User: The target, a bacterial HRDC domain-containing protein, has this sequence: MLSGTGSSGHAPKASSRASAPEAVLDAAALALFERLRAHRMQVASREGVPPYVVASDRSLRDLALLRPRNRDQLLLAHGIGPAKADKYGAGLLEVIAAAG

The starting minibinder has this one: SRRIRRRLRRLKRQFLRLRRAIKREGLDTRLARKHLRAMTKLIARAERSRDVDEMENIADILEEGVRALRYLLRRHRAGLGDEGVENAADYAAA

The predicted pose of the binder on its target:
């Protein structure tokens, strides 16, 4: 049987706008996100602040995707600057390491 | 940076409306006070900032705080207490 070389007859519309932070978390990343949220709640409770003061949900989703292994990598995450890394970083890295 | 400053101003207006409603309606719980204090500090921090990344992060946090306060006020209006309200996930449906 002959294999045919298909002719290209498509005109796909490329939209670069859709590459945004709405990325869907896979099962492993979602599980890590939930563990990070639980850890955030423990920290927030100890410090008497709302959870979002420790880290936003956006930051935790980014951590679940990025899975930093050290402080330098942690600083690449959205909303994690030097002060937050110093104060909360060890705990966050510990949760991430335990997941994998 | 004009976009982020506009976003921060909108969030501040939303917070101030919620704070007025909370005071007017007598919502004076430890949890509500905790959120009000945190939001006030964060807004002041954002107003001092010249770092766009910091301002964007604070704006994300302020949105979470506005949703939390809106949820607490809605519960108060329905005659419900703060029992069982623990984290930002409880506010997401608000």

Where do they meet?

Model: The binder's second helix lies against the target's Gly48, Val49, Pro50 and Tyr52. Its third helix also meets Tyr52 and reaches target Ser56, Asp57, Arg58, His78 and Gly79, while its fourth touches target Met41. All structures and outcomes here are model predictions, plausible but unconfirmed by measurement.

User: The first candidate is D60Y. Binder Asp60 forms a salt bridge with target Arg58 and a hydrogen bond with His78. Is the variant predicted to bind more tightly than the start?

Model: No, predicted binding is weaker. Tyrosine hydrogen-bonds to target Ser56 and rests against it, His78 and Gly79, but this apparently cannot replace the charge pairing with Arg58. Asp60 stays.

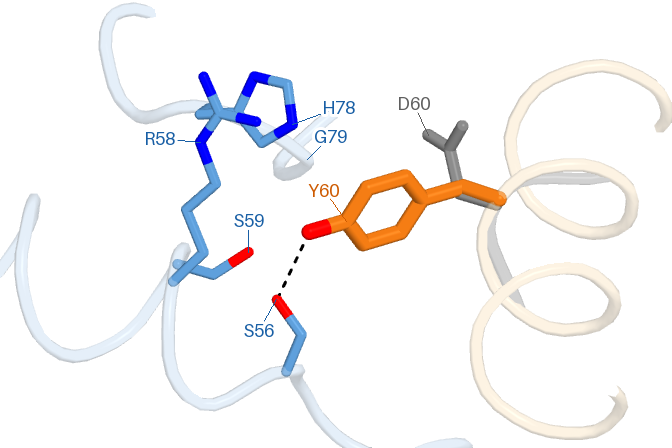
D60Y near target Ser56, Arg58, His78 and Gly79, with the old binder overlaid on the new pose, the old side chain gray, the new one orange and target residues blue. Dashes in these pictures mark polar contacts in a single prediction; only those that persist from model to model count as bonds in the text.

User: Suppose someone swaps in V85A, in the fourth helix, where Val85 has no lasting target contact. Would that be a predicted upgrade?

Model: Yes, a predicted upgrade, and it becomes the best design so far. Alanine makes no lasting contact either, but the binder settles differently. Its Met39 now meets target Tyr52, and its Asp90 gains a backbone hydrogen bond with target Arg37 and a salt bridge with Arg40. The smaller side chain may help indirectly by letting the helices adjust.

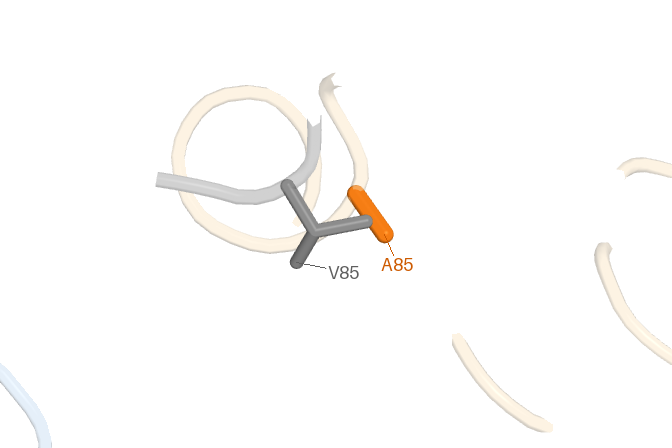
V85A, with no target residue near enough to draw.

User: Binder Ile61, in the third helix, leans on target Tyr52. Would you label I61V a predicted gain, loss or neutral?

Model: Neutral in the model. Valine still reaches Tyr52, so the carbon it lacks seems to matter little. Ile61 stays.

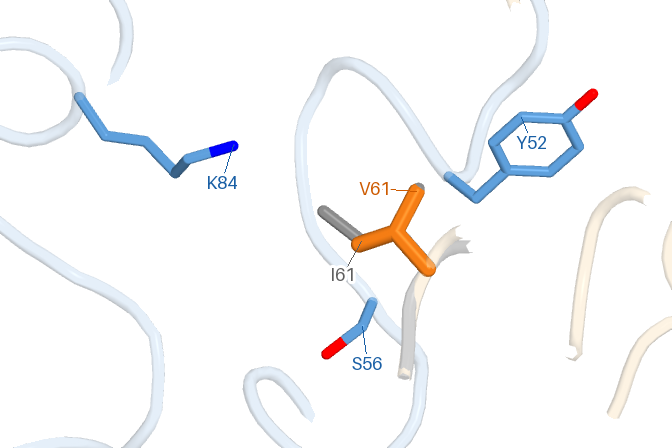
I61V with target Tyr52, Ser56 and Lys84.

User: Binder His35, in the second helix, sits against target Pro50 and Tyr52 and hydrogen-bonds to the latter. Is H35V expected to bind more tightly than the best design so far?

Model: No, predicted binding is far weaker, and the model cannot place this variant with confidence. Valine has neither a flat ring nor a hydrogen-bonding side chain, so it probably removes an anchor. His35 stays.

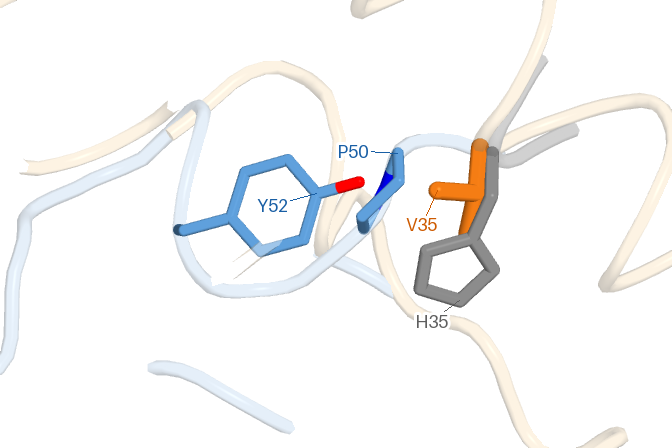
H35V near target Pro50 and Tyr52, with the variant overlaid on the earlier design's pose.

User: Binder Asn57 touches target Gly79, and binder Asn87 only grazes target Met41. Would swapping in N57D+N87E be a predicted upgrade?

Model: Yes, the model sees an upgrade, and both mutations carry forward. Binder Asp57 keeps the Gly79 contact and adds a salt bridge with target Lys84. Glu87 still only grazes Met41, and binder Tyr91 loses contact with target Arg37. The new charge pair is a plausible explanation, but neither mutation is tested alone.

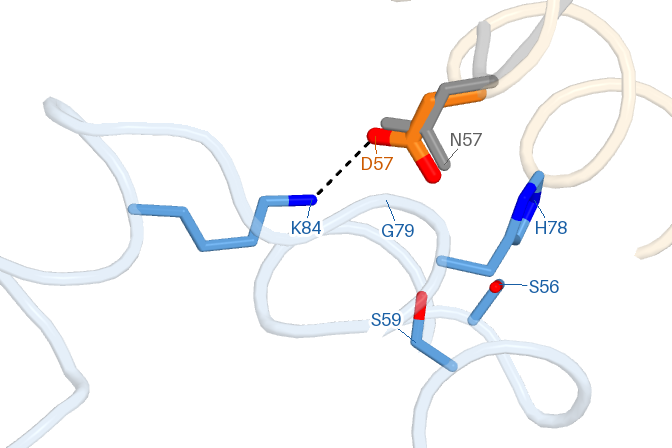
N57D with target Ser56, His78, Gly79 and Lys84.

User: Ile22, in the binder's first helix, has no consistent target contact. Is I22V a predicted gain, loss or neutral?

Model: It is predicted to be neutral. Valine also stays clear of the target, and such a modest trim probably leaves the interface undisturbed. Ile22 stays.

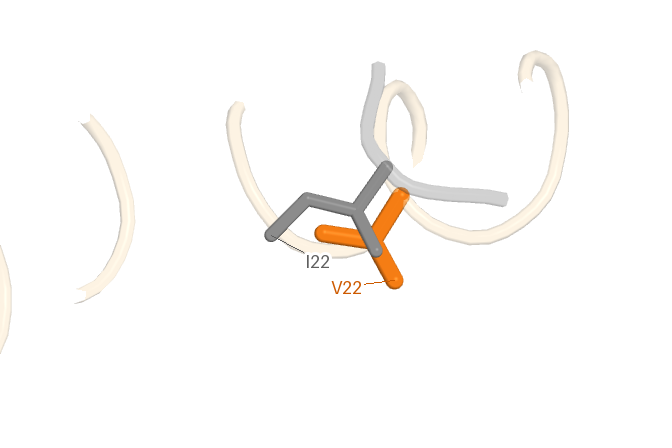
I22V, with no target residue within drawing range.

User: Binder Asp60 still pairs with target Arg58 and hydrogen-bonds to His78. Does D60H bind more tightly in the model?

Model: No, modelled binding is much weaker. Histidine touches His78 but makes neither polar bond. The binder's Met39 also loses target Tyr52, and its Asp57 loses the bridge to Lys84. As with tyrosine, a largely uncharged ring seems a poor substitute for an acid facing arginine. Asp60 stays.

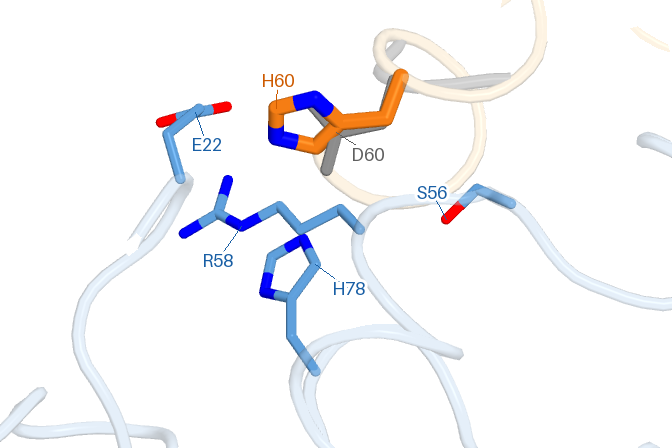
D60H with target Glu22, Ser56, Arg58 and His78.

User: Binder Ala38, in the second helix, rests on target Pro50. Suppose it becomes leucine, A38L. Is that an expected upgrade?

Model: No, a large predicted downgrade. Leucine touches both Pro50 and Val53 of the target, and binder Glu87 closes in on target Met41, so the contacts alone don't explain it. Perhaps the extra bulk keeps the helix from seating well. Ala38 stays.

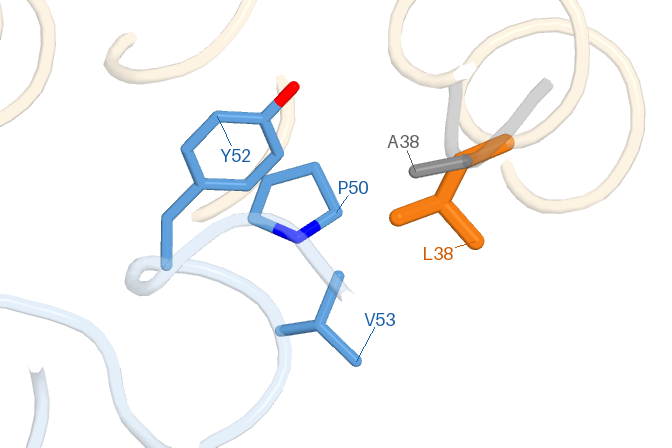
A38L with target Pro50, Tyr52 and Val53.

User: Met55, in the binder's third helix, holds no stable contact with the target. What is the predicted label for M55L: gain, loss or neutral?

Model: The prediction is neutral. Leucine doesn't engage the target either, and one helix-friendly hydrophobic residue can probably stand in for another here. Met55 stays.

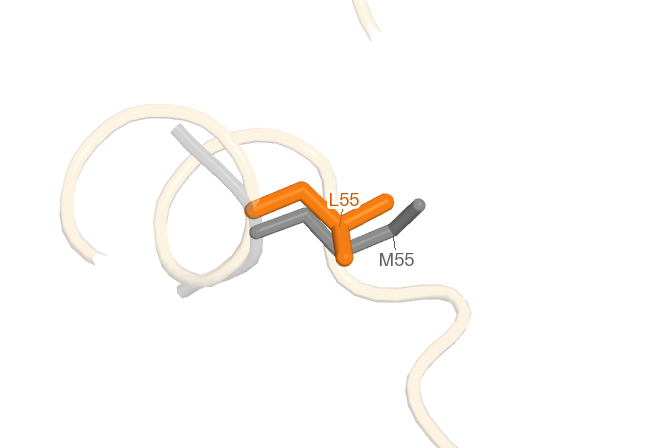
M55L, with no target residue close enough to show.

User: Back at binder Ala38, against target Pro50, is A38K predicted to bind more tightly?

Model: No, computed binding is far weaker, and no reliable arrangement of the complex emerges. Lysine brings length and charge to a nonpolar patch. Together with the leucine result, this suggests there is room only for a small side chain. Ala38 stays.

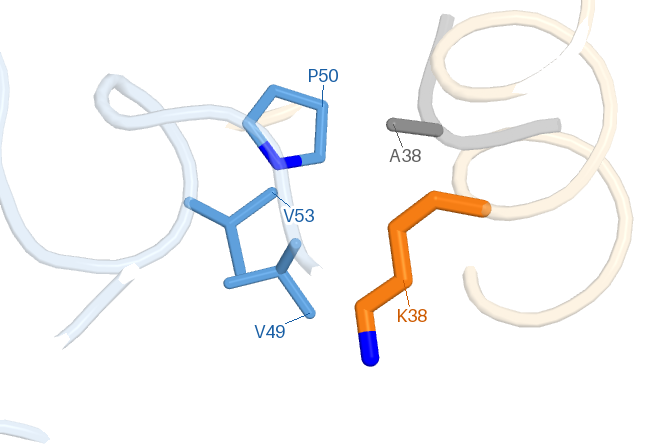
A38K with target Val49, Pro50 and Val53.

User: Neighbouring Met39 lies against target Tyr52. If someone swaps in M39S, is that a predicted upgrade?

Model: No, a steep downgrade in the model. Serine makes no lasting target contact. Binder Ala93 now meets Tyr52, while binder Glu86 loses target Met41. A short polar side chain probably cannot cover the aromatic ring as methionine does. Met39 stays.

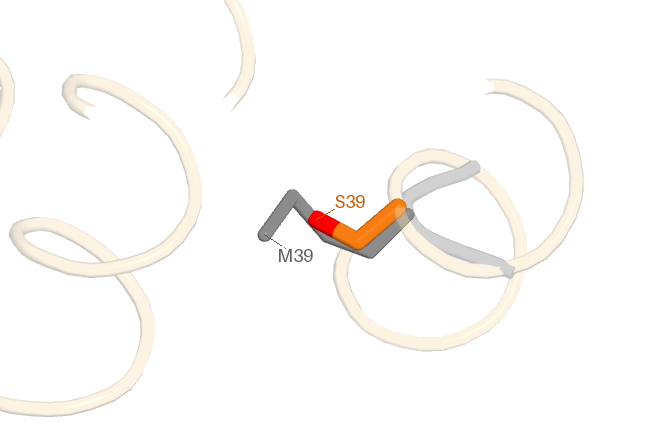
M39S, with the old binder overlaid on the new pose and no target residue near enough to draw.

User: Take M39P+E83D. Binder Met39 touches target Tyr52, while Glu83, in a binder loop, has no regular target contact. Predicted gain, loss or neutral?

Model: A large predicted loss. Neither new residue holds on to the target, and the binder repositions. Its Ile61 gains target Val53, but its Lys34 loses Gly48, its Ala38 loses Pro50 and its Asp60 loses the Arg58 salt bridge. Like serine, proline gives up the Tyr52 contact, and it may also distort the helix, though the share due to E83D is unknown. Neither is kept.

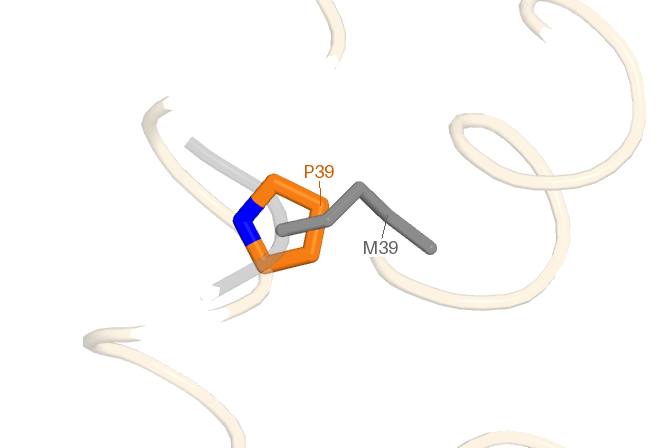
M39P, with the old binder superposed on the new pose and no target residue within drawing range.

User: Binder Leu42 just brushes target Tyr52 and Val53. Binder Glu64 touches target Tyr52, Ser56 and Asp57, hydrogen-bonding to that aspartate's backbone despite their like charges. Is L42F+E64Y expected to bind more tightly?

Model: No, predicted binding is weaker. Phe42 meets Val53, and Tyr64 keeps Tyr52 and Ser56, but the backbone hydrogen bond disappears along with the charge repulsion. Binder Tyr91 regains target Arg37, while binder Met39 loses Tyr52 and binder Asp57 loses Gly79 and Lys84. The added rings may crowd the interface, though their effects can't be separated. Neither is kept.

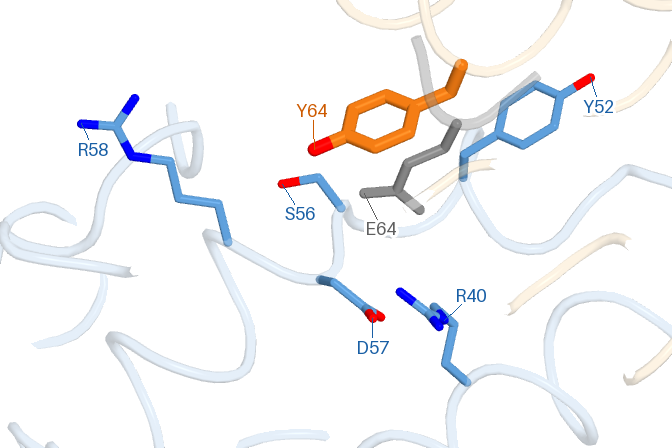
E64Y with target Arg40, Tyr52, Ser56, Asp57 and Arg58.

User: Suppose binder Ile61, still against target Tyr52, is swapped for methionine, I61M. Would that be a predicted upgrade?

Model: Yes, an upgrade in the model, making this the best design so far. Methionine reaches both Tyr52 and Val53. Binder Leu42 also settles against Tyr52, and binder Glu64 gains a salt bridge with target Arg40. Since valine makes little difference here, the benefit probably comes from a longer, more flexible chain fitting across the hydrophobic patch.

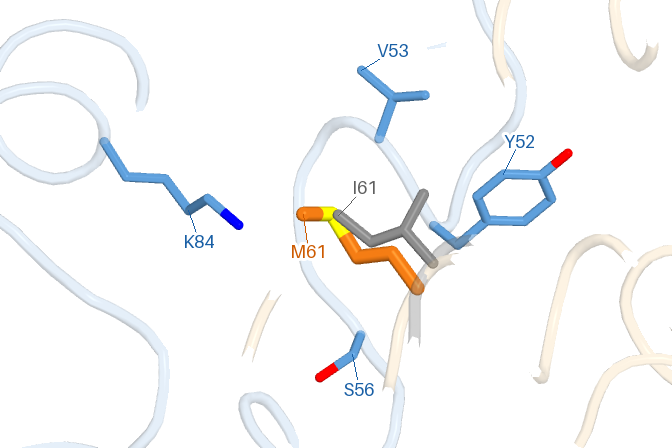
I61M with target Tyr52, Val53, Ser56 and Lys84.

User: Glu63, in the binder's third helix, makes no persistent target contact. Should E63R be labelled a predicted gain, loss or neutral?

Model: Neutral, as computed. Arginine finds no lasting partner on the target either, which is probably why even a charge reversal matters so little. Glu63 stays.

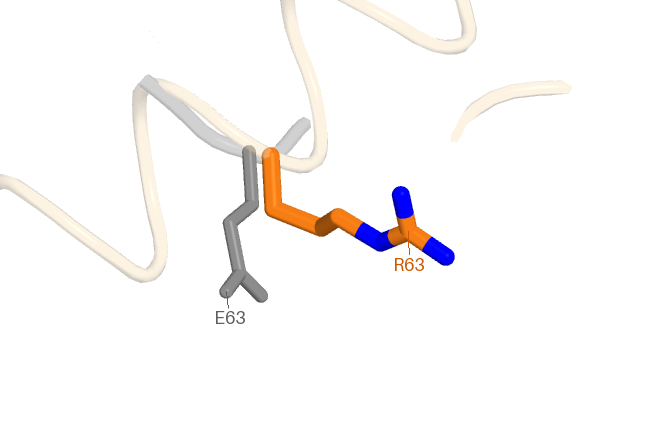
E63R, with no target residue near enough to show.

User: Binder Ala38 rests on target Pro50, and binder Leu42 now lies against Tyr52. Is A38L+L42N predicted to bind more tightly?

Model: No, predicted binding is far weaker. Leu38 again touches Pro50 and Val53, Asn42 leaves Tyr52 and only skims Val53, and binder Lys34 loses target Gly48. A38L alone already causes a large predicted loss, so this says little about L42N itself. Neither is kept.

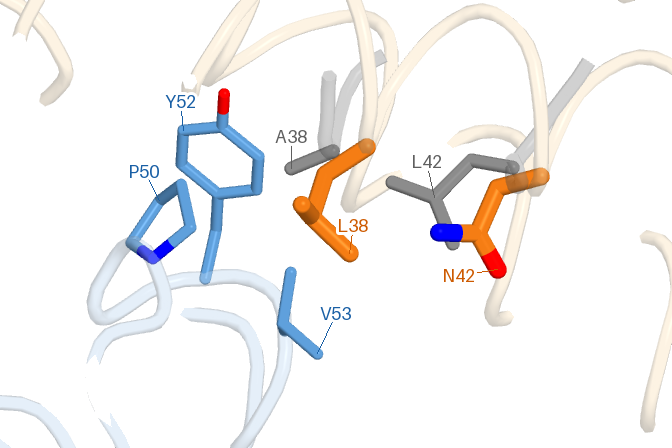
A38L+L42N with target Pro50, Tyr52 and Val53.

User: Which design comes out best overall?

Model: The one carrying N57D+I61M+V85A+N87E. Its predicted binding is far better than that of the start, and its interface is modelled with confidence.

Its sequence is: SRRIRRRLRRLKRQFLRLRRAIKREGLDTRLARKHLRAMTKLIARAERSRDVDEMEDIADMLEEGVRALRYLLRRHRAGLGDEGAEEAADYAAA

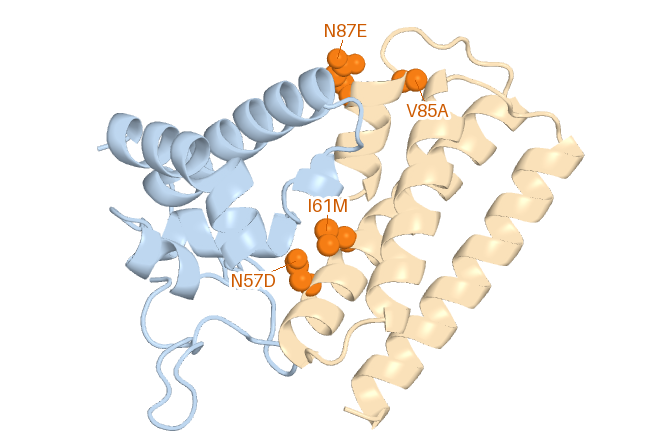
The whole final complex, with the target pale blue, the binder pale orange and side chains that differ from the start as orange spheres.

User: What does this target want from a binder?

Model: The predictions favor a close fit around the target's Pro50, Tyr52 and Val53. On the binder, that means histidine at 35 to hydrogen-bond with Tyr52, a small alanine at 38 against Pro50, and flexible hydrophobic methionines at 39 and 61. Leu42 adds cover for Tyr52, and Lys34 lies along the target's Gly48 to Pro50.

Around that patch, they favor binder acids facing the target's positive charges. Asp60 with Arg58 has the firmest support, while the pairings of Asp57 with Lys84, Glu64 with Arg40, and Asp90 with Arg37 and Arg40 appear in the final model without being tested singly. Alanine at binder position 85 seems to help indirectly, and the mutations tried at 22, 55 and 63 change little.

The predictions argue against bulk at binder position 38, valine at 35, a short polar residue or proline at 39, and a ring in place of the acid at 60. They also disfavor aromatic residues at 42 and 64 together, even though those rings touch the target.